# Antibody Fv variants against a CpXC domain-containing protein

The site on this CpXC domain-containing protein posed a mixed chemical problem: loops rich in leucine, proline and cysteine lay beside charged and polar residues. A binder had to cover nonpolar surface while compensating polar groups for the water it displaced.

Target sequence: MIPFENTWPYERIGQDVYVTSCPFCHAANVLLPLKLKDLSELREGVKKLLVFPCCRNKETLVDADQDYLLAGRPLRRYGKE

Starting Fv: VH: QVQLQESGPGLVKPSETLSLTCTVSGFSVSKSAWHWVRQAPGKGLEWLGVILSDGDTDYNTPFTSRLTISVDTSKNQFSLKLSSVTAADTAVYYCARLGDSVILHWGQGTLVTVSS VL: EIVLTQSPDFQSVTPKEKVTITCRASQSIGLFLHWYQQKPDQSPKLLIKHASTLLSGIPSRFSGSGSGTDFTLTINSLEAEDAATYYCQQDYTGLITFGQGTKLEIK

Predicted structure:
């Protein structure tokens, strides 16, 4: 089970995958370089490297569900700043 | 308005290190990602690499052993070092800024000639 | 490694004509294809991002289309100032690549 802090919400519009906010640079409405096939492969256990086009930060995705992309390390800040 | 300006020696001897600096004005170098791209005379554009706002770097595969990109926040600059150069490294070198998810702002370019 | 192949390499064109330049990617890159114009002795200038989005200040005679592997840059009514070399560029993967370029000249 992936911890909630390792998750990031995404939106699907047609064939395109978006995030409403980048977890690294906070840019709004970022189109991701992911195909729907990539989401299916993530669910089958194939890891994928994602490069966020807004800042070029990268993250290895390990899974995806209907609402979240799942990483192998934390993406969220829990107010410990 | 964001402006980028390349600077450095226009002539470098073979086997030495090519060193260039990009001076950034109108934007903080610590708040973006920065690219180096080159163009050999009469040839196309070749992406060299990028340095991210956190200092992480990604280099194009042929350059991973020779290329270093770094940032100097106190001078609002970022730099390129390419070691062990040959005549094949003769090119116009451009620095550029990532903006709006694309390589958006470009310097004017500087020609570096590798010759004995 | 994603290779971008442009066609044609060179085209001599009469003013006012429609010009089409193509870019083919070696694998699907979705909408992650951008078009640049480079005039002699100048730095590249971004015209179109994400296949079809025209940058502010770029004349409306320029348009882009395509997705996946096949992309097109169109100049609907060529002007003399459009003589330049055009490059496509992808950033779908972590390694950025450019097409080899298409040079347009005015007859």

All structures and binding outcomes were computed predictions, and none was tested experimentally. Residues are numbered sequentially along each chain, not by an antibody scheme. Binder residues are marked VH or VL, and unmarked residues belong to the target.

## VH L98N

VH L98N was evaluated for its effect on binding, and the prediction was strongly favorable. In CDR-H3, leucine had rested against C55 and R56. Asparagine stayed against R56 and hydrogen-bonded to the backbone of P53 and C54. Satisfying this polar backbone probably outweighed the loss of a backbone hydrogen bond between VL G94 and R56. The variant became the working design.

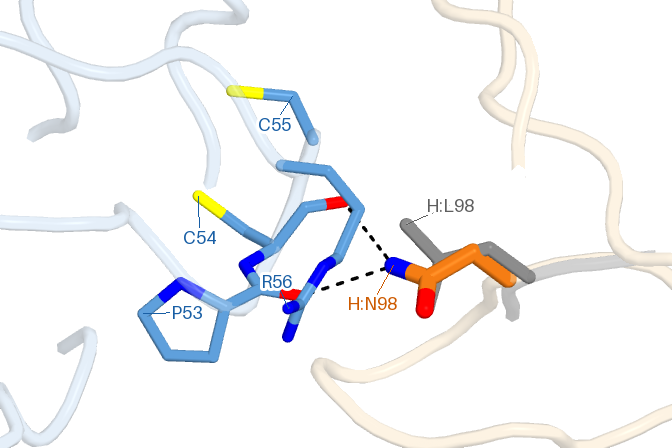
VH L98N is shown with the old side chain in gray, the new one in orange, and target P53, C54, C55 and R56 in blue. Here and below, any dashes link polar atoms that lie close in one sampled model; the text counts only contacts that most of the models share.

## VH N98H

With VH N98H, the Fv likely ranked below the working design as a binder. Histidine contacted C55 and R56 and kept the hydrogen bond to P53, but not that to C54, suggesting that its ring could not reproduce the amide's geometry. VL G94 regained its bond to R56, while VL H50 lost contact with target L31.

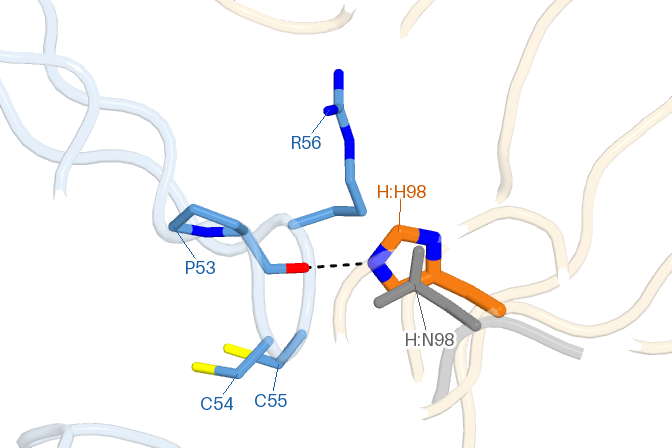
VH N98H is shown beside target P53, C54, C55 and R56.

## VL F32I

For VL F32I against this target, the prediction was no appreciable effect. The CDR-L1 phenylalanine had covered target L31, L32, P33 and P53, whereas isoleucine reached only L31 and P33. Meanwhile, R56 gained a salt bridge to VL D91 and lost its packing against VL I96. These changes may have offset one another, and phenylalanine was retained.

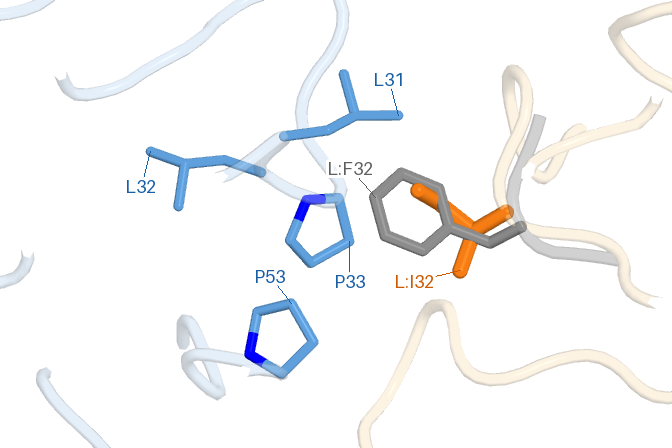
VL F32I is shown with target L31, L32, P33 and P53.

## VH D58Q

In silico, the affinity of the VH D58Q variant declined relative to the working design. The CDR-H2 aspartate had formed a salt bridge with K58. Glutamine still lay against that lysine and added a hydrogen bond to the R56 backbone, which apparently did not replace the charge pairing.

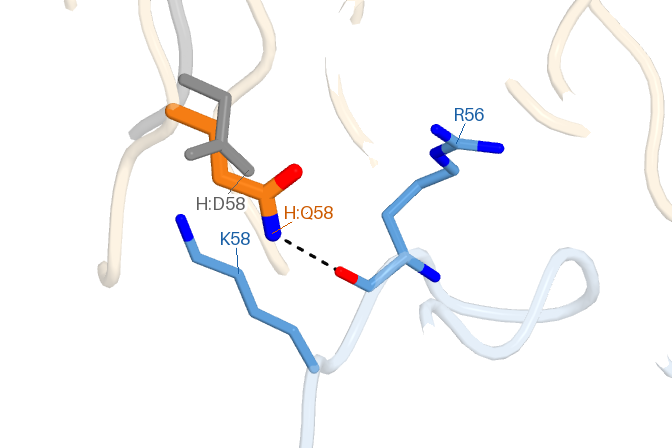
VH D58Q is shown near target R56 and K58.

## VH N98T

The VH N98T mutation was predicted to impair binding. Threonine only grazed P53, C54 and R56, and the backbone hydrogen bonds disappeared. Polarity alone seemed insufficient, perhaps because this shorter, branched side chain could not reach as far as asparagine.

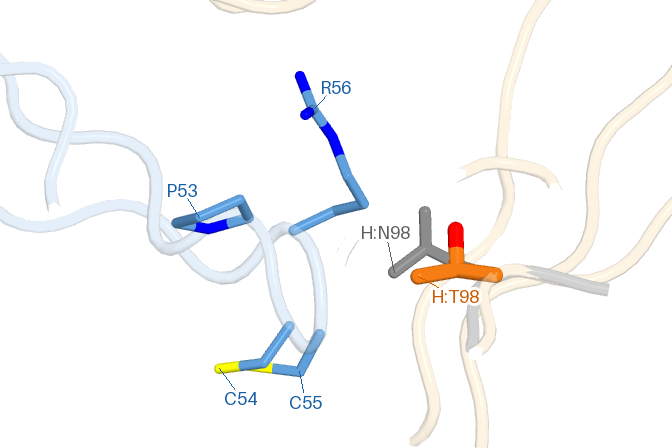
VH N98T is shown with target P53, C54, C55 and R56.

## VL L31V

Carrying VL L31V, the Fv formed a modelled interaction stronger than that of the working design. Both leucine and valine at this CDR-L1 position made only marginal contact with target D16 and L31, so the contacts did not explain the gain. The mutation was carried forward alongside VH L98N.

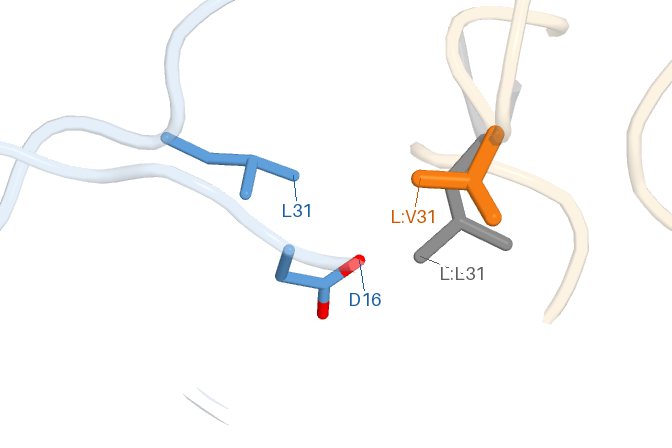
VL L31V is shown beside target D16 and L31.

## VH H35W

When VH H35W was assessed for binding, the computed verdict was strongly unfavorable. The CDR-H1 histidine had lightly touched R56, while tryptophan made no consistent target contact. This position usually lies near the junction of VH and VL, where a larger ring may have disturbed the neighboring loops.

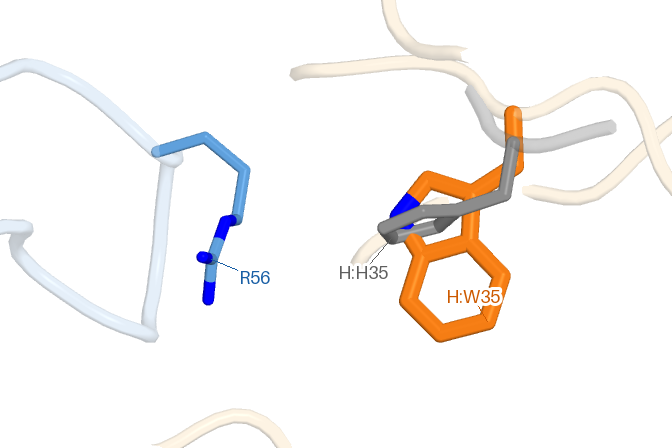
VH H35W is shown with target R56.

## VH N98F

With VH N98F, the Fv was predicted to rank far below the working design. No reliable binding pose emerged, so its contacts were unknown. A phenylalanine side chain cannot supply asparagine's hydrogen bonds to P53 and C54, and its bulk may also have crowded that loop.

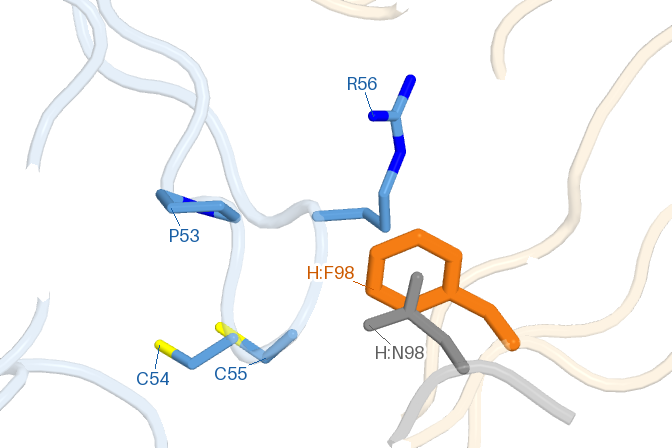
VH N98F is shown near target P53, C54, C55 and R56.

## VL S28Q

For VL S28Q, the expected effect on target binding was neutral. The CDR-L1 serine had only brushed K35, and glutamine found no lasting contact. Little appeared to be lost or gained at this edge of the interface, and serine was kept.

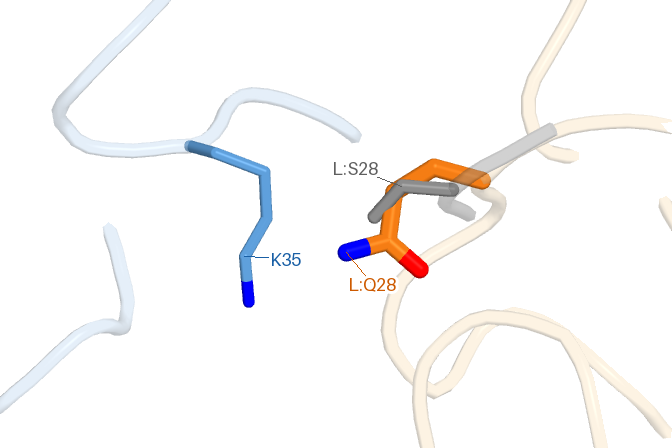
VL S28Q is shown with target K35.

## VH L52F

The computed affinity of the VH L52F variant fell sharply relative to the working design. Leucine in CDR-H2 had fitted against R56 and N57, but with phenylalanine the Fv could not be placed with confidence. The larger, rigid ring may have exceeded the available space.

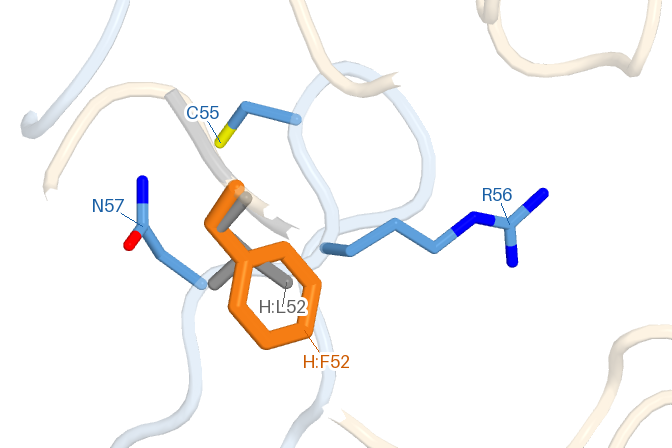
VH L52F is shown beside target C55, R56 and N57.

## VH A33I

The Fv was changed by VH A33I, and severe impairment of binding was predicted. The CDR-H1 alanine had set its methyl group directly against R56. The isoleucine variant gave no dependable pose, consistent with a gap too narrow for a branched side chain.

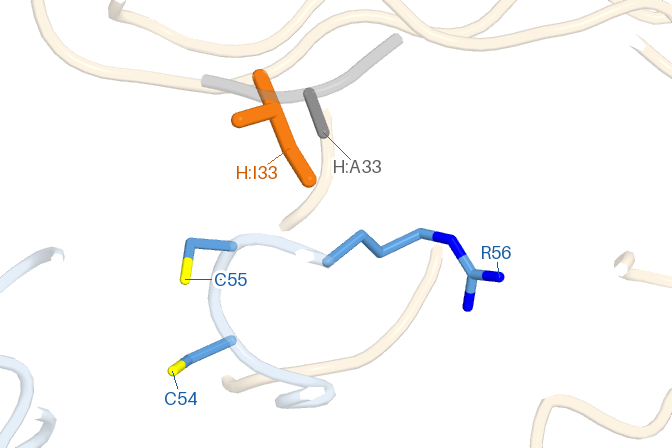
VH A33I is shown with target C54, C55 and R56.

## VL G94A

Carrying VL G94A, the Fv was expected to bind more strongly than the working design. The CDR-L3 glycine had skimmed V51 and R56, and alanine extended this light contact to K58. The backbone of neighboring VL T93 also gained a hydrogen bond to R56. Because alanine restricts backbone freedom, it may have favored a loop shape suited to that bond. The mutation joined the working design.

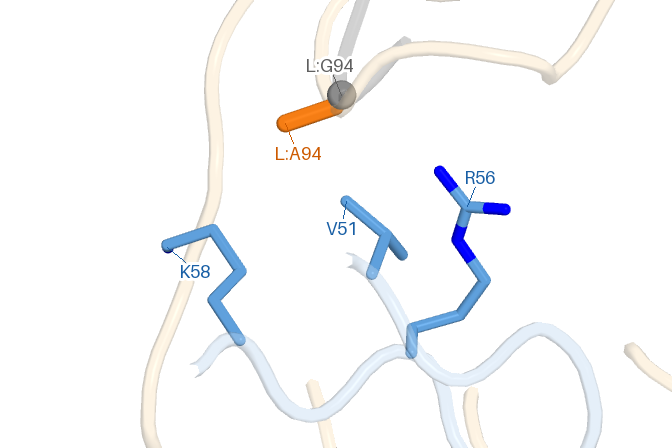
VL G94A is shown near target V51, R56 and K58.

## VH S101M

VH S101M was evaluated, and the predicted effect on binding was unfavorable. The CDR-H3 serine had sat against P53, and methionine additionally reached V30 and C54. VL A94 settled against K58, but packing was lost between VL H50 and target L31 and between VL Y92 and K35. The longer side chain may have gained local contact by shifting the Fv at the expense of its wider fit.

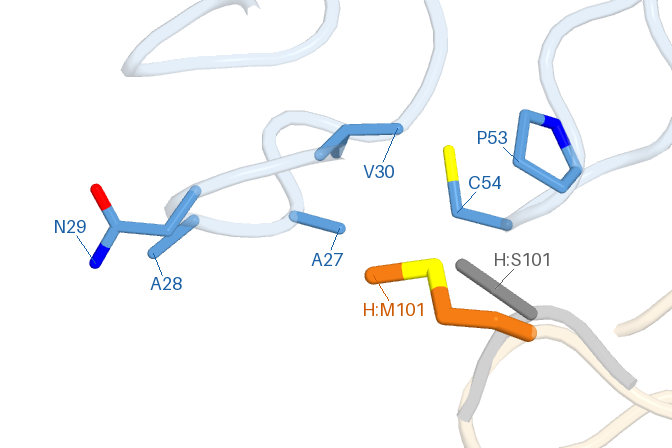
VH S101M is shown among target residues including V30, P53 and C54.

## VH D58Y

With VH D58Y, the Fv likely ranked far below the working design as a binder. The complex was too uncertain for contacts to be assigned. Like glutamine, tyrosine removed the charge that had paired with K58, and its added bulk may have accounted for the larger penalty.

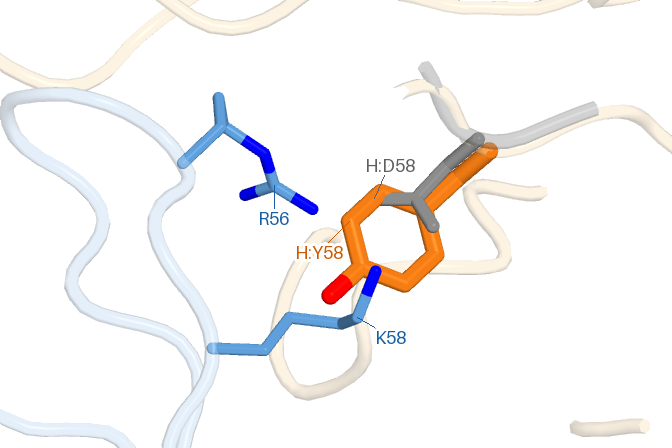
VH D58Y is overlaid on the earlier design's pose, with target R56 and K58.

## VH L52D

For VH L52D against the target, the prediction was unfavorable. Aspartate kept leucine's contact with R56 but lost N57, while VH V50 came to rest against R56. No salt bridge formed despite the nearby arginine. Together with the phenylalanine variant, this suggested a preference for a medium-sized nonpolar side chain.

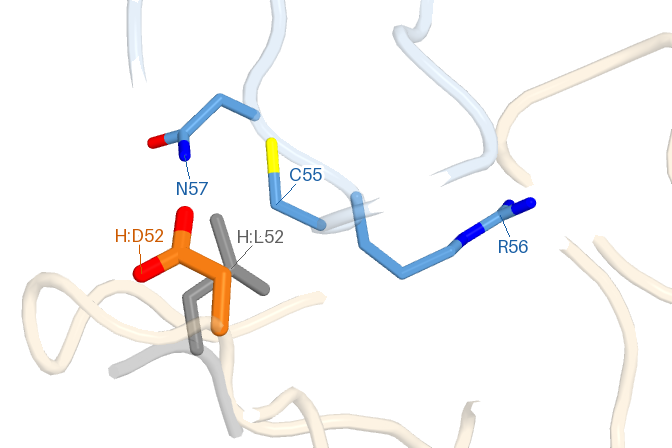
VH L52D is shown with target C55, R56 and N57.

## VL S28K

In silico, the VL S28K variant lost affinity relative to the working design. In that design the serine lay against K35, whereas the new lysine made only glancing contact. Repulsion between like charges could explain why lysine was penalized when neutral glutamine had been tolerated earlier.

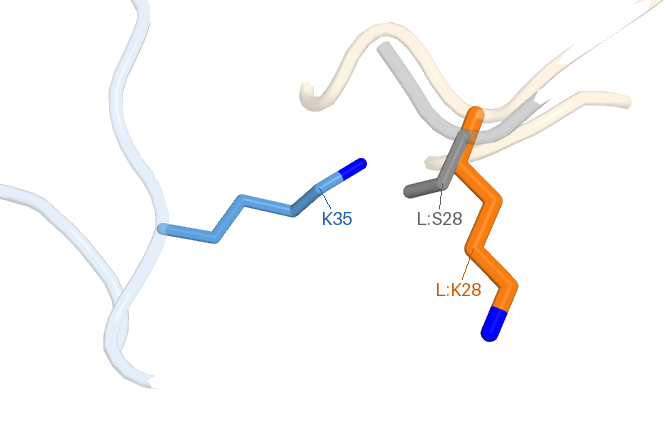
VL S28K is shown beside target K35.

## VH T57D

Changing the Fv by VH T57D led to a predicted impairment of binding. The CDR-H2 threonine had touched K58 faintly, and aspartate made no persistent target contact despite its complementary charge. So small a change in contacts left the decline unexplained.

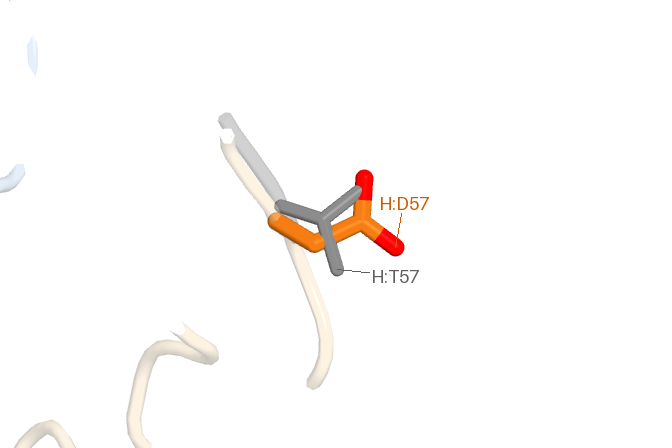
VH T57D is shown with no target residue close enough to be drawn.

## VH L98N with VL L31V/G94A

The best design overall combined VH L98N with VL L31V/G94A. It had a confidently modelled interface and was predicted to bind far better than the starting Fv.

Final Fv: VH: QVQLQESGPGLVKPSETLSLTCTVSGFSVSKSAWHWVRQAPGKGLEWLGVILSDGDTDYNTPFTSRLTISVDTSKNQFSLKLSSVTAADTAVYYCARNGDSVILHWGQGTLVTVSS VL: EIVLTQSPDFQSVTPKEKVTITCRASQSIGVFLHWYQQKPDQSPKLLIKHASTLLSGIPSRFSGSGSGTDFTLTINSLEAEDAATYYCQQDYTALITFGQGTKLEIK

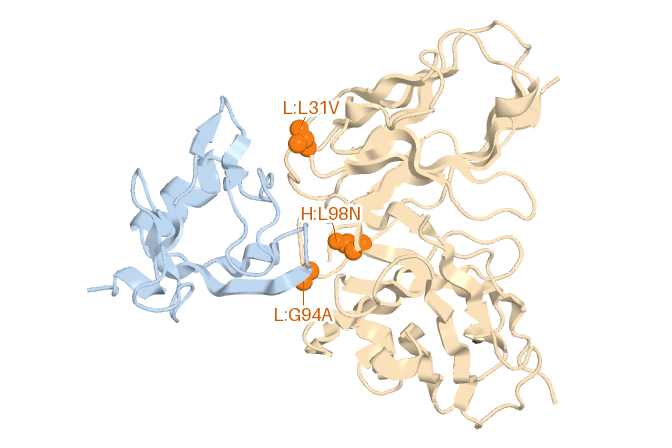
The final complex is shown with the target in pale blue, the Fv in pale orange, and the side chains from VH L98N and VL L31V/G94A as orange spheres.

## What the predictions favored

The predictions favored a binder that surrounded R56 and satisfied the adjacent backbone. Asparagine was the best residue tried at VH 98, where it hydrogen-bonded to P53 and C54. Small VH A33 and aliphatic VH L52 and VL I96 enclosed the arginine, and the VL T93 backbone bonded to it once VL 94 was alanine. Nearby, K58 called for the negative charge of VH D58.

Across the rest of the site, VL F32 and VL H50 covered the nonpolar stretch from target L31 to P33, with isoleucine tolerated in place of the phenylalanine. VL Y92 lay against P33 and K35 and hydrogen-bonded to D38. The smaller residues were preferred at VL 31 (valine) and VH 101 (serine).

The predictions argued most strongly against bulky substitutions at VH 33, 35, 52, 58 and 98. They also disfavored neutralizing VH D58, placing lysine opposite K35, and adding aspartate at VH 52 or 57, where being near a basic target residue was not enough to produce a salt bridge.